# Minibinder design review: Clonostachys hydantoin racemase

The target is hydantoin racemase from Clonostachys: MNPRQTFRILIINPNSSEAITAAIVASIDRMQLGHSMELSAYTTPQPSPLSITSYSDIKMSEETVYSRISKDGPTLAHYDAVLIAGFGTKSLVSKLSNLGPECIMGVFEASILTAQTLLRPDSNDKWGIVTLDHFWESYLMVEVKSFLGQDKNSNNDRFAGVFSAKSYSPDPNTISQEDMKNGIREATGQLLQSSSARCVVIGCIVTAELEDIVRSTATEFLGKRMGEALYVIDAIKAGILQIQQMVRCRDTFK

The starting binder is: DERARAKRYEKLLKELAKNGDKPFSPDWLMFLLNAEAFLNRVPNDDDDGSDDDRERYRQLRKLINKVLRKYLKRFKITTPNDRDR

A model of the two together, with the target as the first chain:
């Protein structure tokens, strides 16, 4: 890498949780890329939902992000790249690209690209997504195919699908990490039982403890050697790596 | 019951604010997520709640924002929505 200026990256959290933004930043900090990047993080204000789990939430989040960025949020063109840290953001990324950023991507799309890149070309290995909520299972299945330019009903020999937990309904008074871990364990088991998956995308923004759950489940299903070889893809890390590569490609090929 | 939960969150957030240099942990993240969810359910400044409850919840929102902002400054991360005041 040429010792050039550090890349200025704006991360947009499309929900209104400051705690989620802090978790995103912590995940990136653990990658130890600080000398190559200058990060800014924006949390979308209300009325964007605190948690996005429905079509209505996606619409409200998208409208709020676009309105606030256009009105009084950060000027996107001042950054080398913009990363949208949320699932269900394809339309938002498209709208925000009209506001001037040269490089913009969502973490969902970055996860797809990363998984496709890591599959061995000489194998029948597949990749899949594990998530918690049934809404995301149905939603992301369609969106992967849309991103890849496929009909929603078509078969894809490399994509194993999206698997959610038959989780106990969340306690409405308490968000439980143990329930999340149990849900991801169940979804991972279903994915690995149904296919020769070698890459697993965690379809949750907050993934720190969930990566260990995916890997321990894979060890139980596939044995230690195969479980340790599994790629477990954190969407935030995938986003950061892909957006950095996008800037480098712009600089190299433009 | 909501008042009891609010007092418990206030105590723990004040402790976290004093110890804001501690590493961010999954347990603290889950606590903060639950505090945000609680504050999202209770009356805000625009609602017809008792004045004592509105002030309590307002102070809690300030406290959680203080904790999170202090944590983000540890990583030298710019937060544009904090600078636009």
């Amino acid at each position: 890498m040429n010792p050039r200026q550090t890349f200025r990256i704006l991360i947009i959290n499309p929900n209104s949780s400051e705690a989620i933004t802090a978790a995103i930043v912590a995940s990136i900090d653990r990658m130890q890329l600080g000398h190559s990047m200058e990060l800014s993080a924006y949390t979308t204000p209300q009325p964007s939902p605190l948690s996005i789990t429905s079509y209505s939430d996606i619409k409200m989040s998208e409208e709020t992000v676009y309105s606030r960025i256009s009105k009084d949020g950060p000027t996107l063109a001042h950054y080398d790249a913009v990363l949208i840290a949320g699932f269900g953001t394809k339309s938002l990324v498209s709208k925000l690209s009209n506001l001037g950023p040269e490089c913009i991507m969502g973490v969902f799309e970055a996860s797809i690209l990363t998984a496709q890149t890591l599959l061995r070309p000489d194998s029948n290995d597949k990749w899949g997504i594990v998530t918690l909520d049934h809404f995301w299972e149905s939603y992301l299945m369609v969106e992967v195919k849309s991103f890849l330019g496929q009909d929603k009903n078509s078969n894809n020999d490399r994509f194993a699908g999206v698997f959610s937990a038959k989780s106990y309904s969340p306690d409405p008074n308490t968000i439980s990490q143990e329930d999340m871990k149990n849900g991801i364990r169940e979804a991972t088991g279903q994915l690995l039982q149904s296919s020769s998956a070698r890459c697993v995308v965690i379809g949750c923004i907050v993934t720190a403890e969930l990566e260990d759950i995916v890997r321990s489940t894979a060890t139980e299903f596939l044995g230690k050697r195969m479980g340790e070889a599994l790629y477990v893809i954190d969407a935030i890390k995938a986003g950061i790596l892909q957006i950095q590569q996008m800037v480098r490609c712009r600089d190299t090929f433009k | 019951d909501e008042r009891a939960r609010a007092k418990r969150y206030e105590k723990l957030l004040k402790e976290l604010a004093k110890n804001g240099d501690k590493p961010f942990s999954p347990d603290w993240l889950m606590f903060l997520l639950n505090a945000e969810a609680f504050l999202n359910r209770v009356p805000n400044d625009d609602d017809d709640g008792s004045d004592d409850d509105r002030e309590r919840y307002r102070q809690l929102r300030k406290l959680i924002n203080k904790v999170l902002r202090k944590y983000l400054k540890r990583f030298k991360i710019t937060t544009p929505n904090d600078r636009d005041r």

All structures and binding outcomes here are predicted by computation, not measured.

## The binder's second helix and its surroundings

The first mutant puts glutamate in place of binder Asp27, methionine in place of Asn34 and valine in place of Ile77. Asp27 grazes target Gln177, Asn34 hydrogen-bonds to the backbone of target Ile175, and Ile77 rests against target Val25, Leu39 and Ser40. The modelled interaction gets weaker. Valine keeps its partners, but methionine loses the hydrogen bond and glutamate approaches the like-charged target Glu209; either could be responsible.

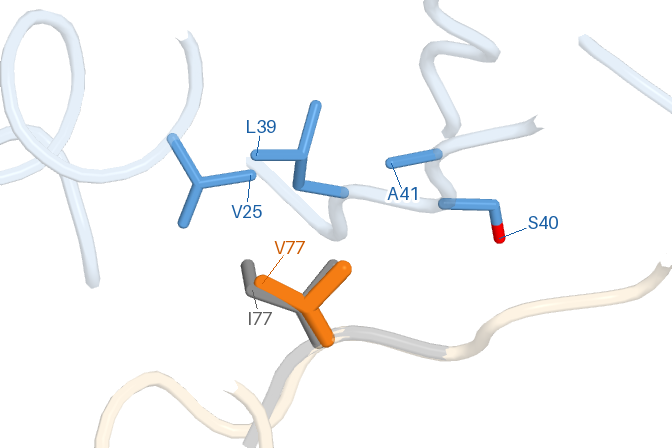
Valine (orange) in place of Ile77 (gray), with target Val25, Leu39, Ser40 and Ala41 (blue). These views use one predicted model apiece and draw its polar contacts as dashes; the description keeps to bonds found in a majority of the models.

The starting design remains the parent and next receives leucine in place of Arg41, which bonds to the backbone of target Pro172, and histidine in place of Asn65, which brushes target Glu18. Computed binding holds steady. Leucine meets target Asn173 and histidine leans on Glu18, perhaps offsetting the lost bond.

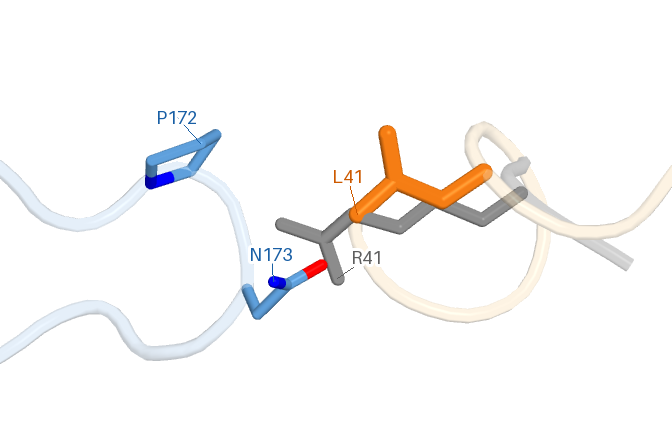
Leucine in place of Arg41, with target Pro172 and Asn173.

Asparagine in place of Leu29 comes with arginine in place of Phe75 and lysine in place of Asn81. On the target, the leucine touches Ala19, Ala23 and Val206, the phenylalanine Val25 and Asp29, and the old asparagine, faintly, Tyr42. Predicted binding is essentially unchanged. Asn29 bonds to the backbone of target Ala19 and Arg75 forms a salt bridge with target Asp29, so polar contacts may replace the lost packing.

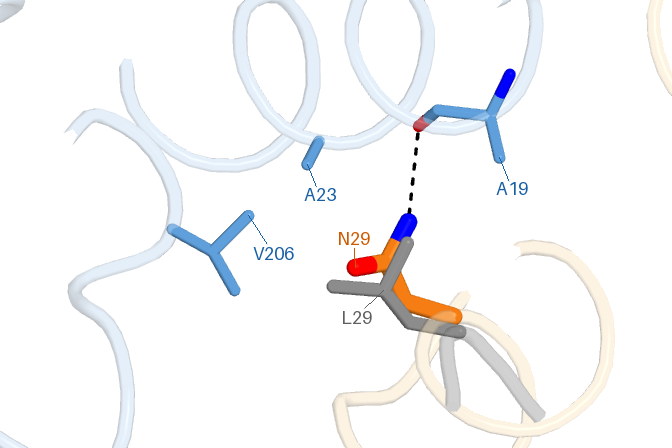
Asparagine in place of Leu29, with target Ala19, Ala23 and Val206.

Another mutant has phenylalanine in place of Asn34, the partner of target Ile175, plus alanine in place of Phe75 and valine in place of Ile77, both beside target Val25. Computed binding goes down. Phe34 reaches target Gln177 and Met180 but lacks the backbone bond, while Ala75 scarcely reaches Val25. Either loss may matter.

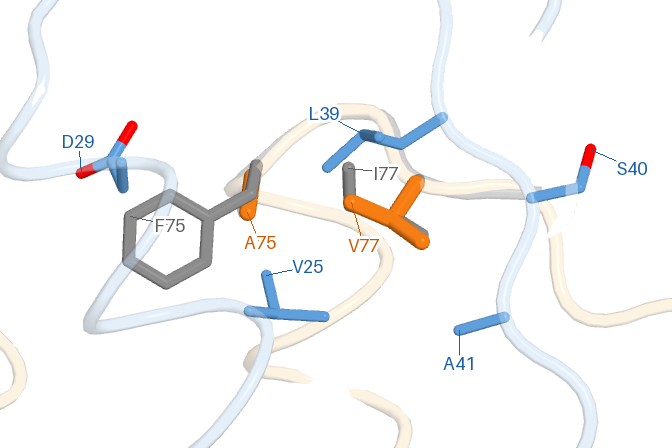
Valine in place of Ile77 and alanine in place of Phe75, with target Val25, Asp29 and Leu39.

## Around the target's Ser17 and Ala19

Phenylalanine in place of Glu36 is paired with asparagine in place of Leu68. Glu36 hydrogen-bonds to target Ser17 and the backbone of Glu18 and Ala19, two residues binder Leu68 also touches. The pair is predicted to weaken binding greatly, and no reliable bound arrangement emerges. Backbone amides exposed at the start of a helix suit a carboxylate, so losing that match is a likely cause.

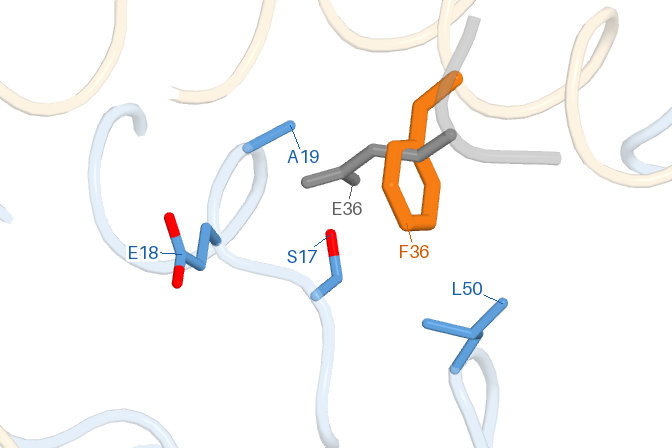
Phenylalanine in place of Glu36, with target Ser17, Glu18, Ala19 and Leu50.

Threonine in place of Glu36, at that same site, accompanies valine in place of Leu72, which contacts target Ala22 and Val25. The modelled interaction gets much weaker. The binder shifts, valine loses Val25, and threonine only grazes target Ala19, probably being too short to make glutamate's bonds.

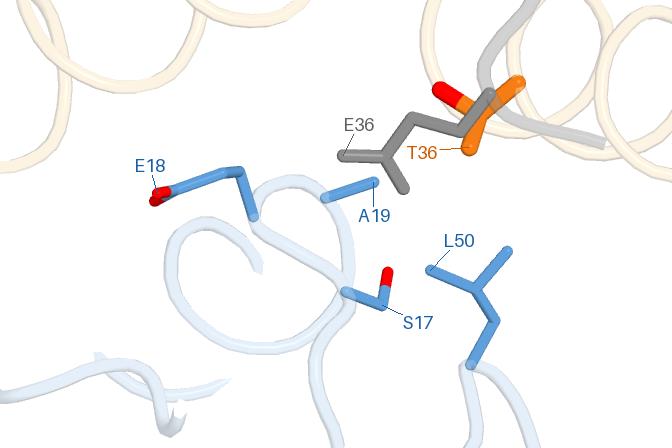
Threonine in place of Glu36, with target Ser17, Glu18, Ala19 and Leu50.

Next come phenylalanines in place of Leu29 and Leu68, both touching target Ala19, and glutamate in place of Arg41, the partner of target Pro172. Computed binding stays level. Phe29 adds target Ile20 and Phe68 keeps its neighbours, while Glu41 loses the backbone bond. Gains and losses may cancel.

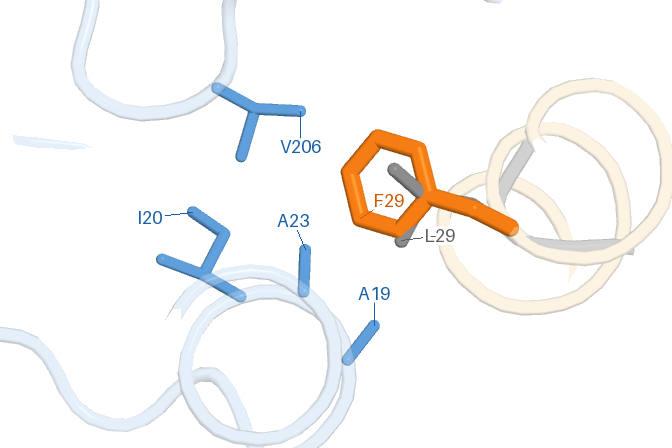
Phenylalanine in place of Leu29, with target Ala19, Ile20, Ala23 and Val206.

## The binder's tail and the helices before it

Still on the starting design, methionine goes in place of Phe75, which lies against target Val25 and Asp29, and phenylalanine in place of Pro80, against target Ser40 and Pro74. The modelled interaction gets stronger, and this mutant becomes the parent. Methionine retains both contacts, while Phe80 meets target Tyr42 and Pro74. Aromatic packing there is a plausible cause, though neither mutation is tested alone.

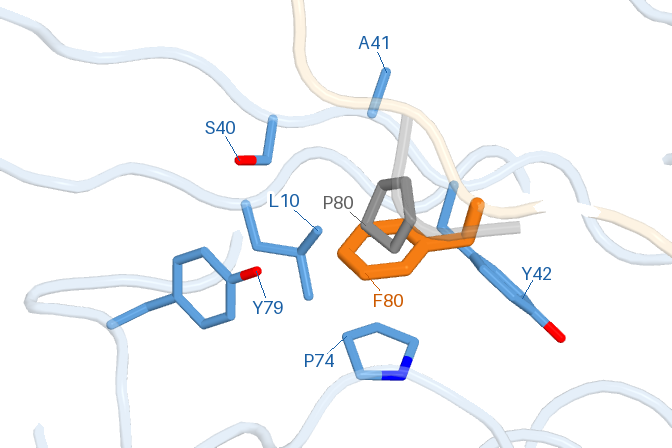
Phenylalanine in place of Pro80, with target Ser40, Tyr42, Pro74 and neighbours.

The new parent receives serine in place of Glu36, the partner of target Ser17 through Ala19, and leucine in place of Thr78, which touches target Ser40 and pairs with the Ala41 backbone. Computed binding goes down sharply. Leu78 preserves that pairing and adds target Leu39, whereas serine loses glutamate's hydrogen bonds, which again points to position 36.

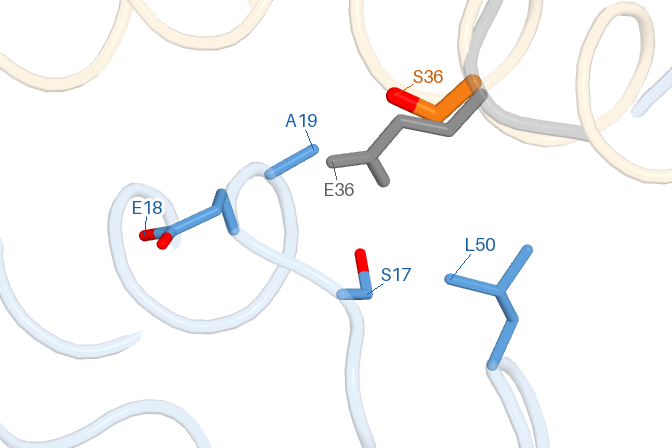
Serine in place of Glu36, with target Ser17, Glu18, Ala19 and Leu50.

## The target loop at Pro172 and Asn173

Histidine in place of Arg41, which in this parent bonds to target Asn173, comes with glycine in place of Asp84 and asparagine in place of Arg85, neither in lasting contact with the target. Predicted binding hardly moves. Histidine keeps the bond and touches target Pro172, apparently an adequate substitute.

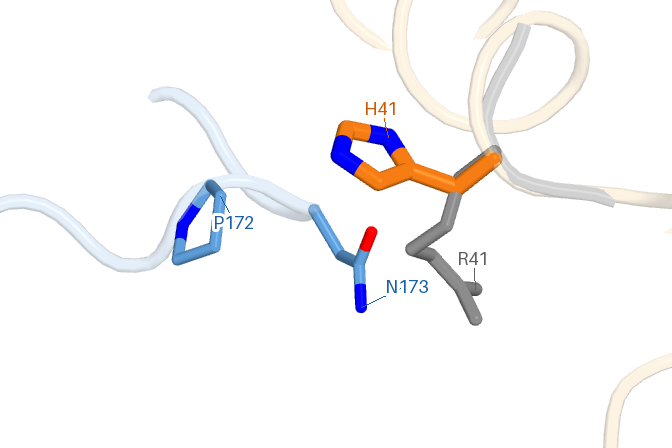
Histidine in place of Arg41, with target Pro172 and Asn173.

Histidine in place of Arg41 returns alongside alanine in place of Leu32, which skims target Ala19, and lysine in place of Met75, which touches target Val25 and Asp29. The modelled interaction is about as strong as before. Histidine again bonds to the loop, and lysine keeps methionine's contacts while adding a salt bridge to Asp29. The cost of shedding water may offset that attraction.

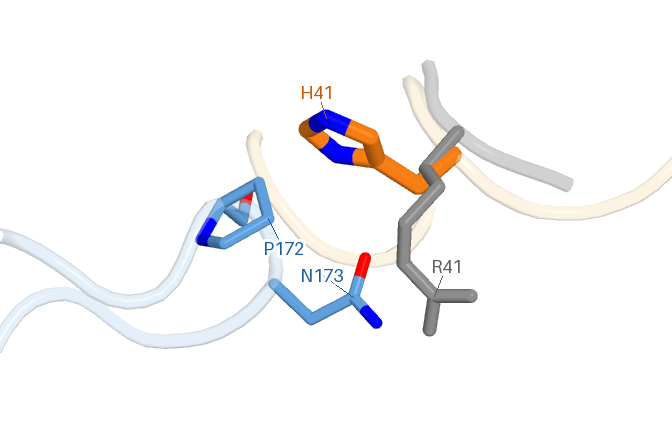
Histidine in place of Arg41, beside target Pro172 and Asn173.

## Along the target helix and its neighbouring strand

Valine in place of Asn40, which touches target Leu50, is combined with leucine in place of Ile77, which touches target Val25, Leu39 and Ser40. This is predicted to weaken binding. Valine keeps Leu50 and leucine loses Ser40, but these contacts do not clearly explain the drop.

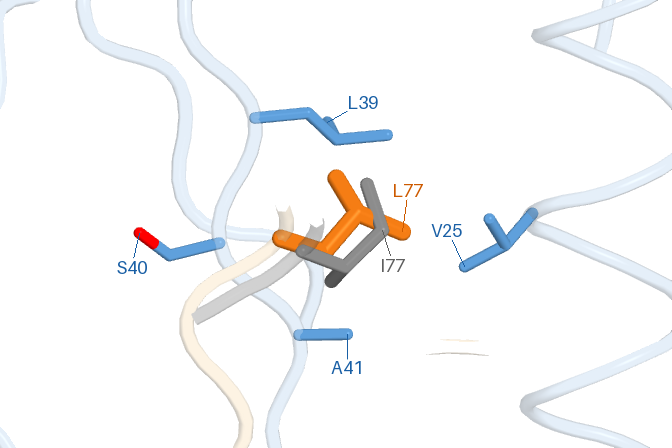
Leucine in place of Ile77, with target Val25, Leu39, Ser40 and Ala41.

The following mutant has leucine in place of Phe38, which lacks a stable target partner, and phenylalanine in place of Leu72, now touching only target Val25. Computed binding is little changed. The ring adds target Thr21 and Ala22, but contacts lost elsewhere may balance these.

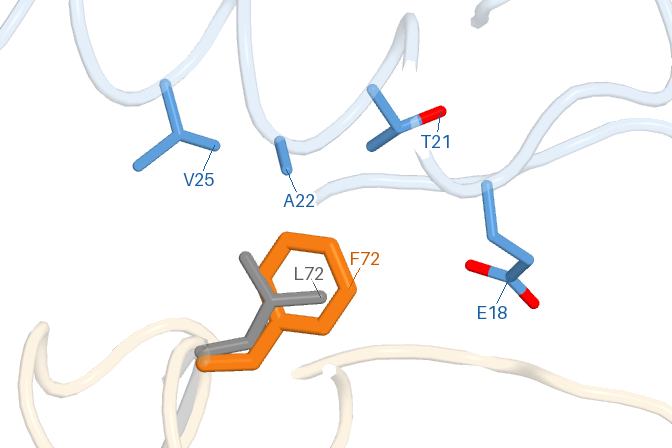
Phenylalanine in place of Leu72, with target Glu18, Thr21, Ala22 and Val25.

Tryptophan in place of Pro26, arginine in place of Asn34 and tyrosine in place of Glu36 alter the partners of target Ala208, Ile175 and Ser17 through Ala19, respectively. The modelled interaction gets far weaker, and the binder cannot be placed with confidence. Removing Glu36 is the recurring suspect, although the other bulky replacements could contribute.

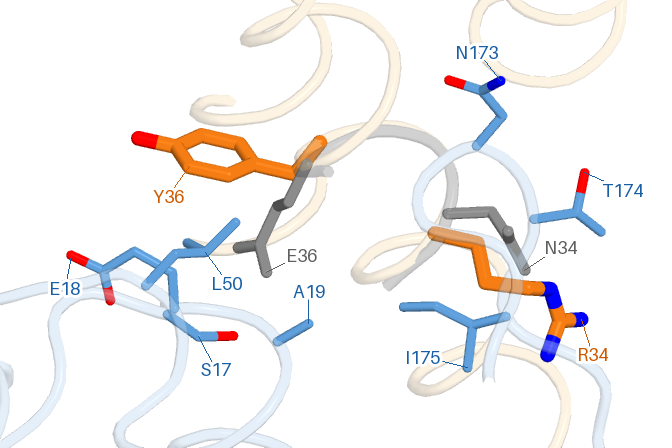
Tyrosine in place of Glu36 and arginine in place of Asn34, laid onto the parent's pose, with target Ser17, Ala19 and Ile175.

Alanines in place of Leu29 and Ile77 join histidine in place of Asn65. On the target, the leucine touches Ala19 and Ala23, the isoleucine Val25, Leu39 and Ser40, and the asparagine, lightly, Glu18. Predicted binding stays about the same. Ala29 meets target Thr207, Ala77 keeps only target Val25, and His65 bonds to target Glu18. Either that bond compensates or the larger side chains contribute little.

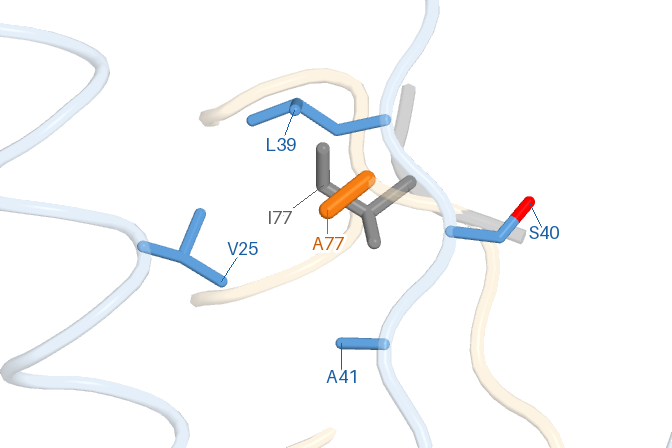
Alanine in place of Ile77, with target Val25, Leu39, Ser40 and Ala41.

Isoleucine goes in place of Leu33, which contacts target Ala19 and Ile20, valine in place of Ile77, beside the target strand, and tyrosine in place of the unengaged Arg83. Computed binding shows no real change. Ile33 adds target Val206 and Val77 adds target Ala41. Valine thus seems tolerated, suggesting that its companion mutations caused the earlier losses.

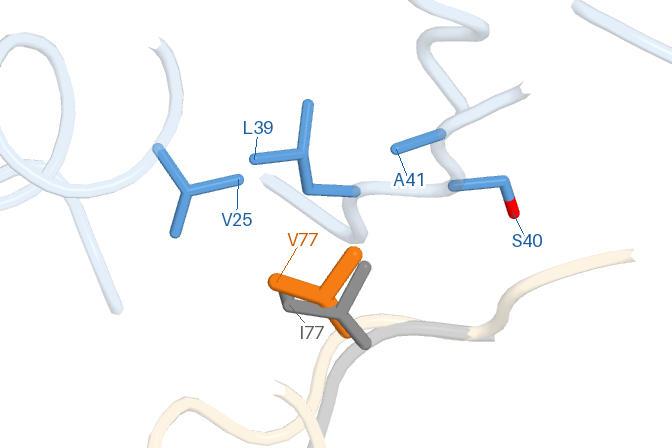
Valine in place of Ile77, with target Val25, Leu39, Ser40 and Ala41.

The parent, still carrying just Met75 and Phe80 as changes, receives serine in place of Asp27, phenylalanine in place of Leu72 and glutamate in place of Thr78. The old residues respectively graze target Gln177, touch Val25, and contact Ser40 and Ala41. Computed binding goes up, and all three mutations are kept. Serine makes no lasting contact, Phe72 spans target Thr21, Ala22 and Val25, and Glu78 hydrogen-bonds to target Ser40 while retaining the Ala41 backbone pairing. Since Phe72 brought no gain in an earlier mutant, the other mutations or the combination probably matter.

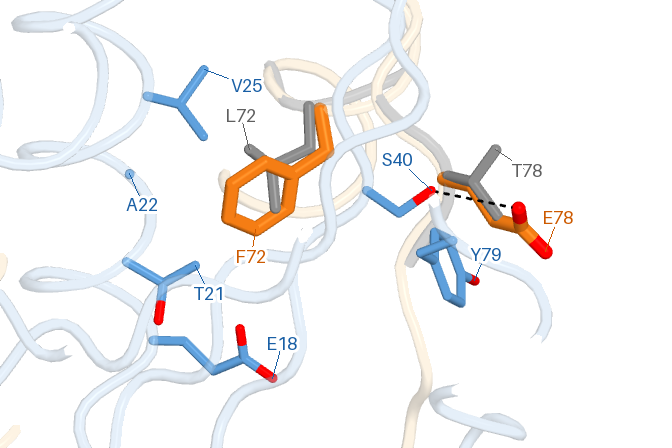
Glutamate in place of Thr78 and phenylalanine in place of Leu72, with target Thr21, Ala22, Val25 and Ser40.

## The whole interface

The best design by prediction carries Ser27, Phe72, Met75, Glu78 and Phe80: DERARAKRYEKLLKELAKNGDKPFSPSWLMFLLNAEAFLNRVPNDDDDGSDDDRERYRQLRKLINKVLRKYFKRMKIETFNDRDR

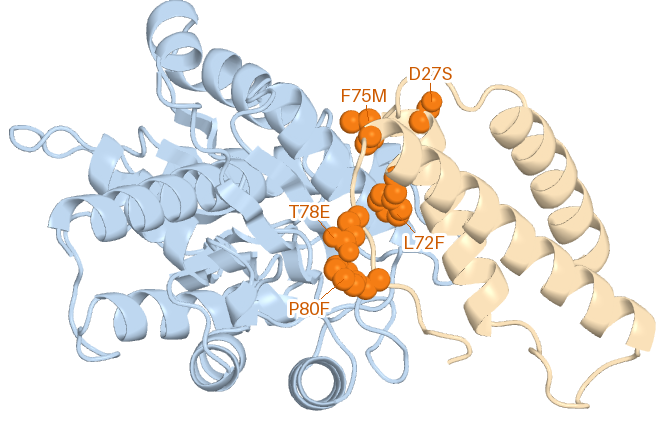
The final complex, with the target pale blue, the binder pale orange and the changed side chains as orange spheres.

Above all, the predictions favor glutamate at binder position 36, bonding to target Ser17 and the adjoining helix backbone. Every mutant replacing it fares far worse, though each has other mutations too. They also favor keeping Asn34 against the backbone of target Ile175, with the same caveat.

Around these polar anchors, hydrophobic binder residues at 30, 33, 68 and 72 cover the target's helix and Ile175 loop. The favored additions come as sets: Met75 with an aromatic Phe80 near target Tyr42 and Pro74, and Ser27 with Phe72 and a Glu78 that bonds to target Ser40. Binder positions 29, 41 and 75 accept varied side chains, and salt bridges to target Asp29 bring no evident gain.

The predictions argue against short or aromatic residues at 36 and hydrophobic ones at 34. Less certainly, they disfavor glutamate at 27 near target Glu209, alanine at 75, and Val40 combined with Leu77.